Nanobody substitutions against a YgiT-type zinc finger domain protein

A loop cysteine, part of the Cys-X-X-Cys pattern typical of zinc fingers, marked the binding site on this YgiT-type zinc finger domain protein from the Terrabacteria group. The rest of the site was mostly strand, rich in isoleucine and threonine. The binder was a nanobody of 122 residues. All structures and binding outcomes here were computed from modelled interfaces, and none was measured.

Target sequence, possibly one domain of the protein: MFRCQKCKKWLKNITTETDVVYDGTIYHATNVPAKICPECGKITIYEIIQERIVQYATQRNVKNIDYAECENEEASASQLIL

Starting nanobody: QVQLVESGGGLVQPGGSLRLSCAASGFSIRFVTIGWYRQAPGKQRELVARFHNYLPPTYADSVKGRFTISGDNAKNTVYLQMNSLKPEDTAVYYCNAEKYDPFTDDDAENYWGQGTQVTVSS

Residues are numbered sequentially along each chain, without an antibody numbering scheme. In the starting model, the binder's CDR1 met target Thr16 and Glu17, with a salt bridge from binder Arg30 to Glu17. CDR2 reached target Ile14, Thr15, Ile36, Pro38 and Cys40, while CDR3 covered target Val20, Lys42, Ile45 and Gln50. Each substitution was made in the binder and compared with the running best, initially the starting design.

Trial 1. Predicted binding after Thr33Ser was worse than that of the running best. In CDR1, Thr33 had grazed target Cys40 and Gly41, whereas serine kept no consistent contact. Binder His52 gained a hydrogen bond to the target's Gly41 backbone, and binder Arg50 lost one to the Cys40 backbone. Serine lacks threonine's methyl group, which may have helped seat the binder against this turn.

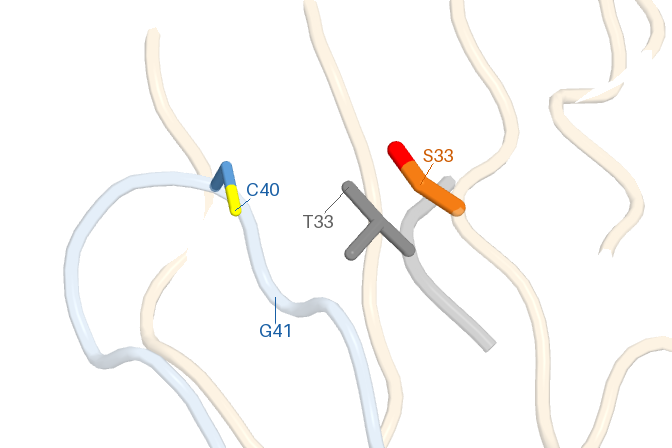
Thr33Ser beside target Cys40 and Gly41, with the old side chain gray, the new one orange and target residues blue. In every panel, a dashed line is a polar contact in that particular model; only those that persist from model to model count as bonds in the text.

Trial 2. For Arg50Phe, the predicted call was much worse. Arg50, in CDR2, had donated a hydrogen bond to the backbone of target Cys40. A phenyl ring cannot do that, and it also lacks arginine's charge and flexibility. The variant could not be placed reliably on the target, so the cause remained uncertain.

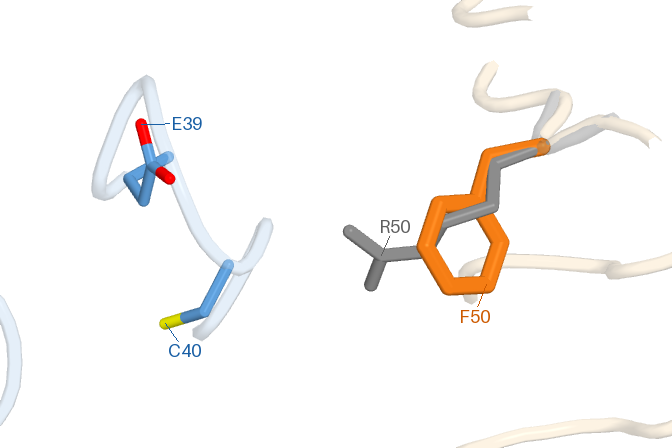
Arg50Phe laid onto the earlier design's pose, with target Glu39 and Cys40.

Trial 3. Modelled binding of the Arg50Asn variant showed a loss relative to the running best. Asparagine can donate hydrogen bonds, but it is neutral and far shorter than the arginine that had reached target Cys40. No dependable binding geometry emerged. Polarity alone seemed insufficient at this position.

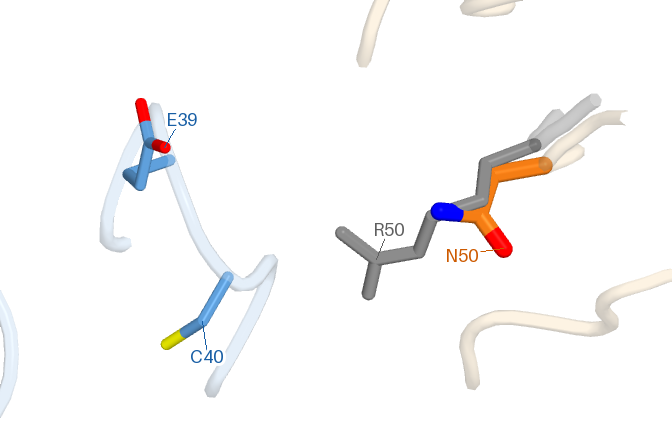
Arg50Asn with target Glu39 and Cys40.

Trial 4. The Leu55Arg variant's expected affinity was far lower than that of the running best. Leu55, in CDR2, had rested against target Ile36 and Pro38. The arginine variant's placement was uncertain, but a charged group would plausibly be a poor partner for those nonpolar side chains.

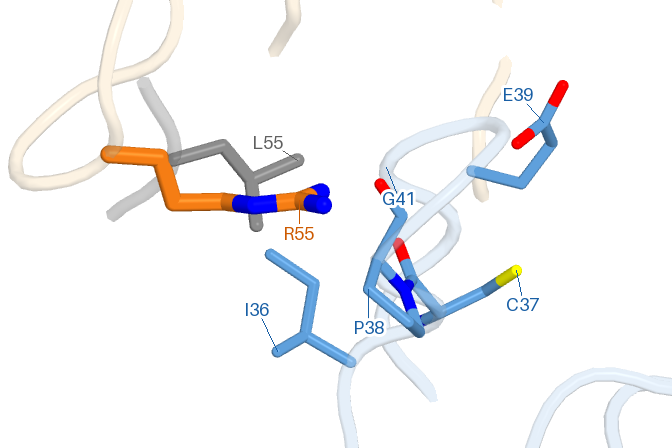
Leu55Arg overlaid on the earlier design's pose, with target Ile36, Cys37, Pro38, Glu39 and Gly41.

Trial 5. Computed binding strength for Tyr100His seemed level with the running best, which stayed in place. In CDR3, Tyr100 had lain against target Lys42. Histidine kept that contact, touched target Ile43 and hydrogen-bonded to its backbone. Binder Phe103 also reached target Thr18, while binder Arg50 lost its bond to target Cys40. The changes may have offset one another, and either ring appeared able to lie along the lysine.

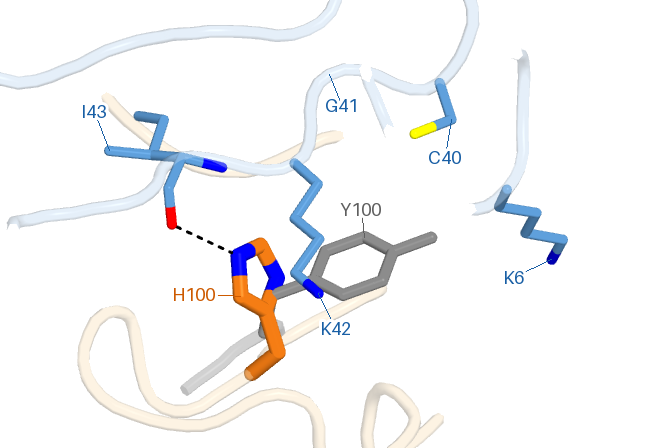
Tyr100His with target Lys6, Cys40, Gly41, Lys42 and Ile43.

Trial 6. After Arg50Gly, predicted binding was much worse than that of the running best. Glycine removed the whole side chain that had reached the backbone of target Cys40, and the model gave no trustworthy complex. Lost bulk and a looser binder backbone could both have contributed.

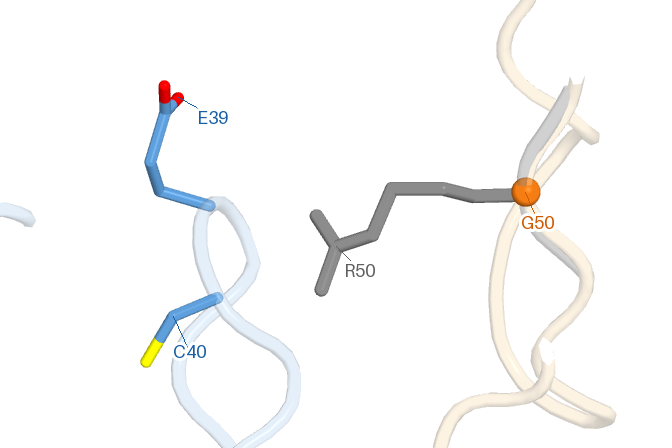
Arg50Gly set onto the earlier design's pose, with target Glu39 and Cys40.

Trial 7. Tyr54Arg was predicted to bind far worse. Tyr54, in CDR2, had leaned on target Ile14 and hydrogen-bonded to the backbone of Thr15. Arginine left the binding mode unresolved. It can also form hydrogen bonds, so the likelier problem was trading a broad ring for a flexible, charged chain beside the isoleucine.

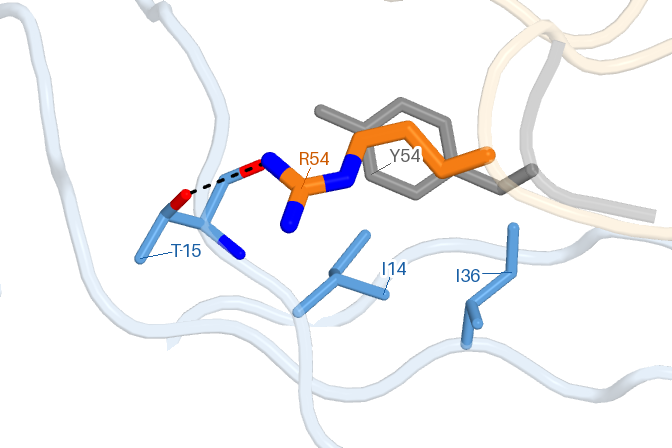
Tyr54Arg with target Ile14, Thr15 and Ile36.

Trial 8. For Pro102Leu, the modelled result was a loss in binding relative to the running best. Pro102, in CDR3, had sat against target Ile45 and shared a backbone-to-backbone hydrogen bond with it. Leucine preserved both interactions and added contact with target Ile43, while binder Phe103 gained target Thr18. These contacts did not explain the loss. Proline may have mattered by holding the loop in shape.

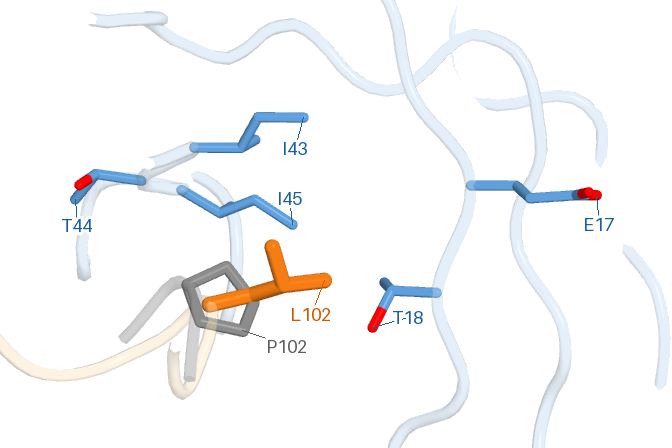
Pro102Leu with target Glu17, Thr18, Ile43, Thr44 and Ile45.

Trial 9. The expected affinity of Asp101Tyr was much lower than that of the running best. Asp101, in CDR3, had only brushed target Lys42, and the variant had no reliable placement. So light a contact hardly accounted for the drop. The aspartate may have supported the loop's conformation or offered a favorable charge near the lysine.

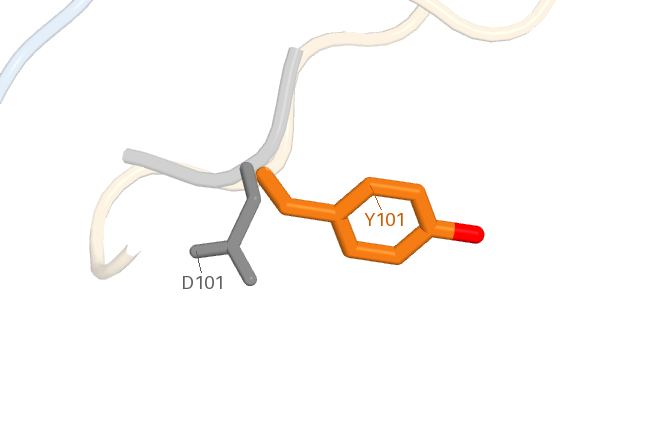
Asp101Tyr, with no target residue close enough to be drawn.

Trial 10. Predicted binding strength for Arg50Ile was lower than for the running best. Isoleucine's side chain could not replace the hydrogen bond to target Cys40, and the complex was again poorly defined. Aromatic, polar, minimal and branched replacements had all fallen short, suggesting a role for arginine's length or charge. The hydrogen bond alone was an incomplete explanation, since Tyr100His had lost it at no net predicted cost.

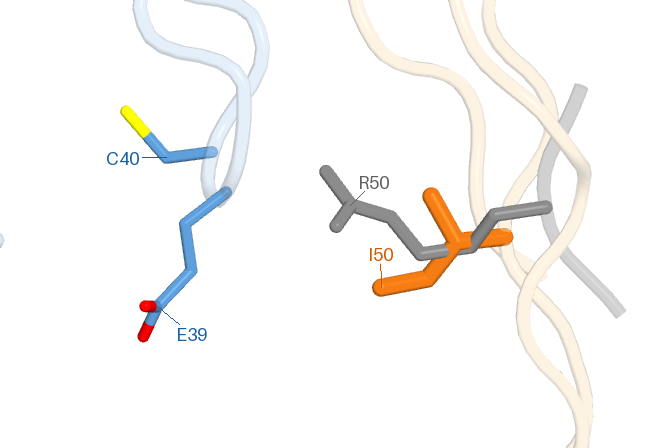
Arg50Ile with target Glu39 and Cys40.

Trial 11. With Phe103Trp, computed binding was worse than that of the running best. Phe103, in CDR3, had nestled against target Val20, Ile45 and Gln50. The tryptophan variant's contacts could not be read with confidence. Its larger ring system may have been too bulky for the space among those residues.

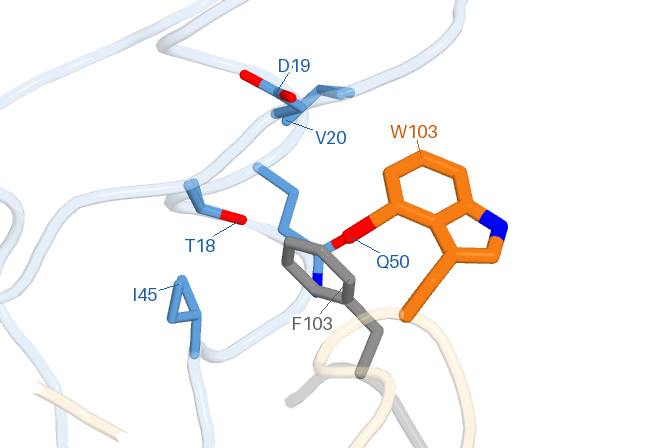
Phe103Trp with target Thr18, Asp19, Val20, Ile45 and Gln50.

Trial 12. The prediction for Asp101His was worse binding. Like tyrosine, histidine replaced a small acidic group near target Lys42 with a ring, and it too yielded no convincing complex. The penalty was smaller, but both results suggested that aspartate's charge or compactness mattered despite its marginal contact.

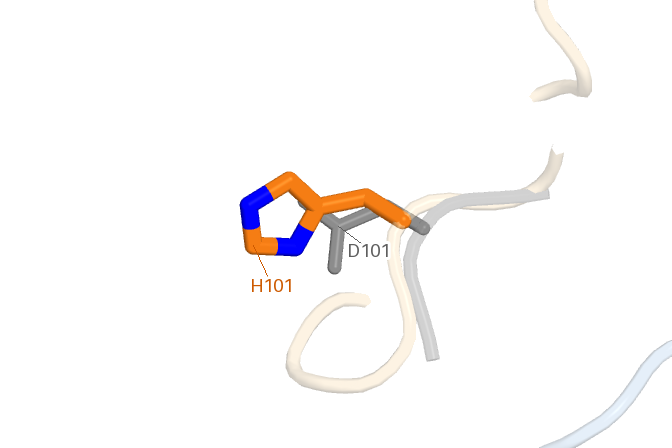
Asp101His, with no target residue near enough to appear.

Trial 13. Modelled binding of Val32Ala showed a gain over the running best, and the substitution was carried forward. Neither valine nor alanine at this CDR1 position made lasting contact with the target, but the interface shifted. Binder Arg30 settled against target Glu17, and binder His52 met target Gly41 and hydrogen-bonded to its backbone. Binder Phe31 lost contact with target Glu17, while binder Arg50 and Tyr54 lost their hydrogen bonds to target Cys40 and Thr15, respectively. The smaller side chain may have let the loops sit more comfortably, although no single contact explained the gain.

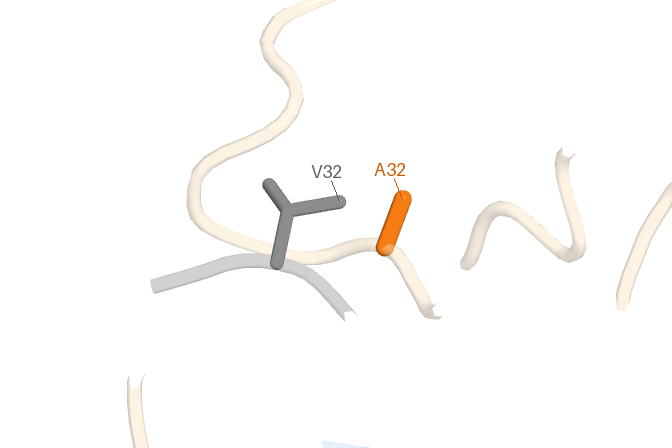
Val32Ala, with no target residue close enough to be shown.

Trial 14. The Phe103Ser variant's predicted affinity was far lower than that of the running best, now the Val32Ala design. There, Phe103 had contacted target Thr18 as well as Val20, Ile45 and Gln50. Serine retained only a glancing touch on Gln50. The small polar side chain probably left this largely nonpolar patch uncovered.

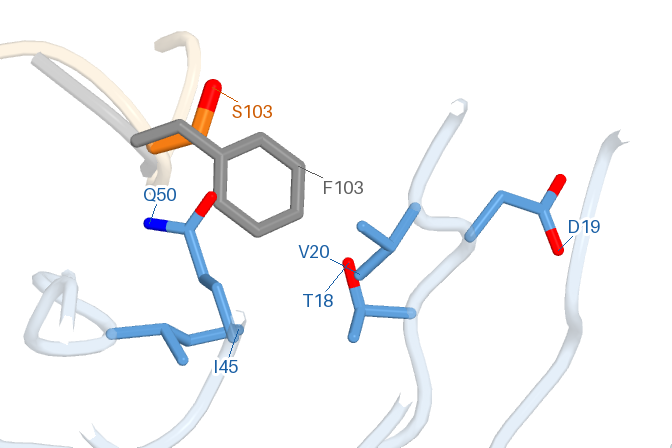
Phe103Ser with target Thr18, Asp19, Val20, Ile45 and Gln50.

Trial 15. Computed binding strength for Leu55Ser was much lower than for the running best. The leucine that had covered target Ile36 and Pro38 was gone, and the variant found no well-defined position. A long charged residue and a short polar one had now both fared badly here, pointing to a need for nonpolar bulk.

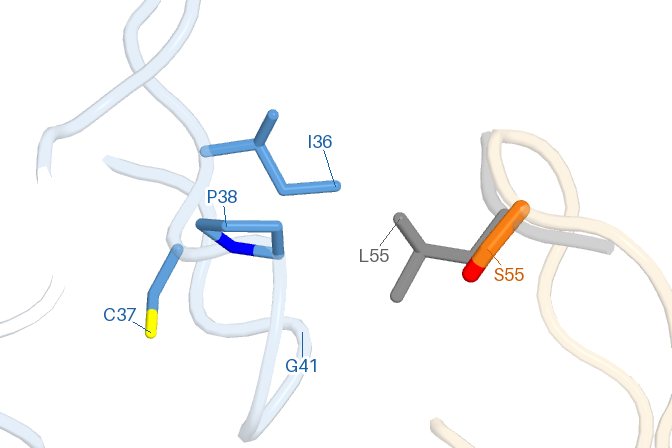
Leu55Ser superimposed on the earlier design's pose, with target Ile36, Cys37, Pro38 and Gly41.

Trial 16. Binding after Tyr100Pro was predicted to be far worse than that of the running best. Proline removed the aromatic ring that had lain along target Lys42, and the variant's arrangement on the target was unclear. Because histidine had been tolerated, the likely causes were the loss of a flat side chain, proline's constraint on the backbone, or both.

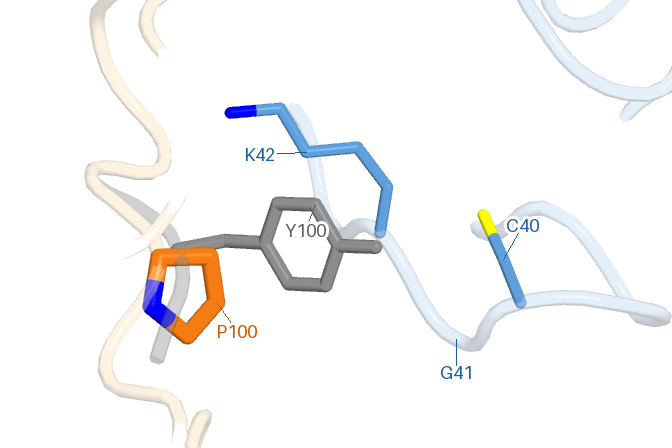
Tyr100Pro with target Cys40, Gly41 and Lys42.

Trial 17. For Lys99Ala, the predicted call was better, and it joined Val32Ala in the running best. Neither lysine nor alanine at this CDR3 position touched the target consistently, so contacts did not explain the improvement. Removing a long, positively charged side chain may have eased the loop's conformation or reduced repulsion from the target's lysines.

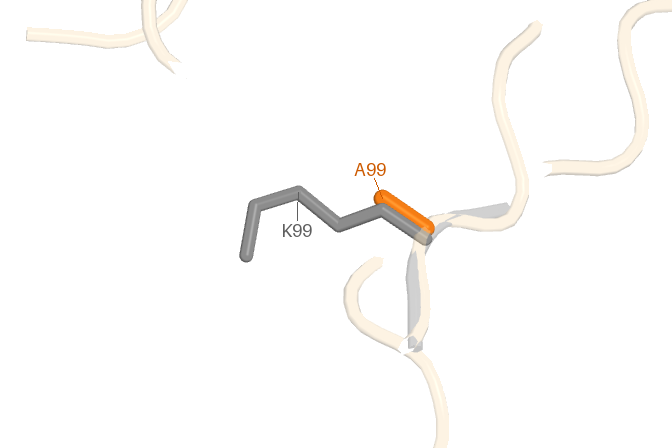
Lys99Ala, with no target residue within range to be drawn.

Trial 18. Modelled binding of Phe103Leu was on par with the running best, and the substitution was not kept. Leucine gave up target Thr18 and Val20, retained Ile45 and Gln50, and added a hydrogen bond from its own backbone to Gln50. A backbone hydrogen bond to target Lys42 passed from binder Thr104 to binder Asp105. Aromaticity thus seemed dispensable if a sizeable nonpolar side chain still covered target Ile45.

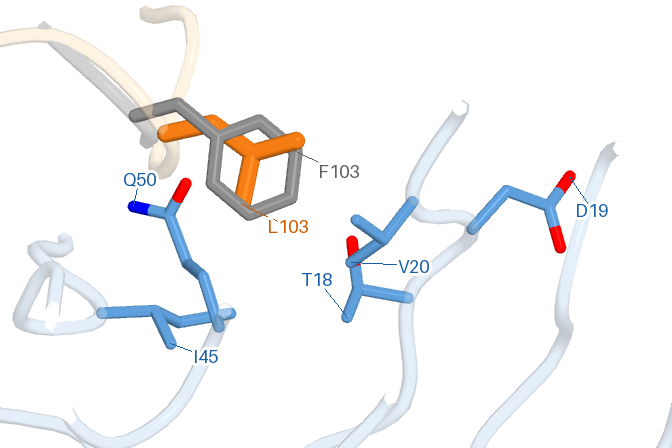
Phe103Leu with target Thr18, Asp19, Val20, Ile45 and Gln50.

Trial 19. The expected affinity of Phe103Tyr was lower than that of the running best. Tyrosine kept the contacts with target Val20, Ile45 and Gln50, and hydrogen-bonded to Thr18 and the backbone of Asp19. The new bonds may not have repaid the cost of taking a hydroxyl out of water and fitting it into this patch. Alongside tryptophan, serine and leucine, this suggested a preference for a purely nonpolar side chain of about leucine or phenylalanine size.

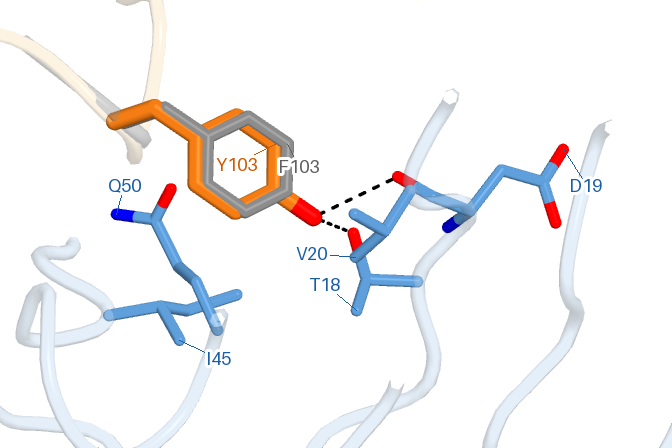
Phe103Tyr with target Thr18, Asp19, Val20, Ile45 and Gln50.

The best design overall was Val32Ala/Lys99Ala. It was predicted to bind far better than the starting nanobody, and its interface was modelled with moderate confidence.

Final nanobody: QVQLVESGGGLVQPGGSLRLSCAASGFSIRFATIGWYRQAPGKQRELVARFHNYLPPTYADSVKGRFTISGDNAKNTVYLQMNSLKPEDTAVYYCNAEAYDPFTDDDAENYWGQGTQVTVSS

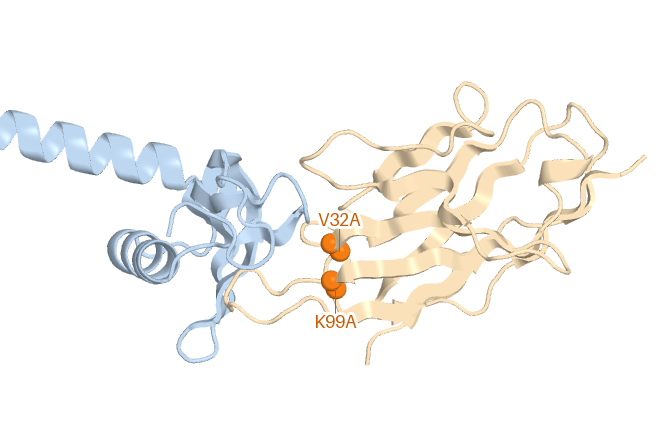
The whole final complex, with the target pale blue, the binder pale orange and the side chains that differ from the start as orange spheres.

Against this target, the predictions favored covering the nonpolar patches with closely fitted side chains. That meant phenylalanine or leucine at binder position 103 against target Ile45 and Gln50, and leucine at 55 against target Ile36 and Pro38. It also meant keeping binder Tyr54, which in the final model lay against target Ile14, Thr16 and Ile43 and hydrogen-bonded to Thr16. Binder position 100 accepted tyrosine or histidine along target Lys42, and proline was preferred to leucine at 102, beside target Ile43 and Ile45.

Other contacts in the final model went untested by substitution. Binder Arg30 formed a salt bridge with target Glu17, and binder Phe31 touched target Thr16 and Ile43. Binder His52 hydrogen-bonded to the target's Gly41 backbone, and the backbones of binder Thr104 and Asp106 bonded to target Lys42.

The predictions also favored retaining binder Thr33, Arg50 and Asp101, although none was among the final model's main contacts. They disfavored arginine at binder position 54, arginine or serine at 55, proline at 100, and serine, tyrosine or tryptophan at 103. Added contacts did not reliably improve predicted binding. Both gains came from alanine at binder positions 32 and 99, which lacked regular contact with the target and may have acted through the shape of the loops.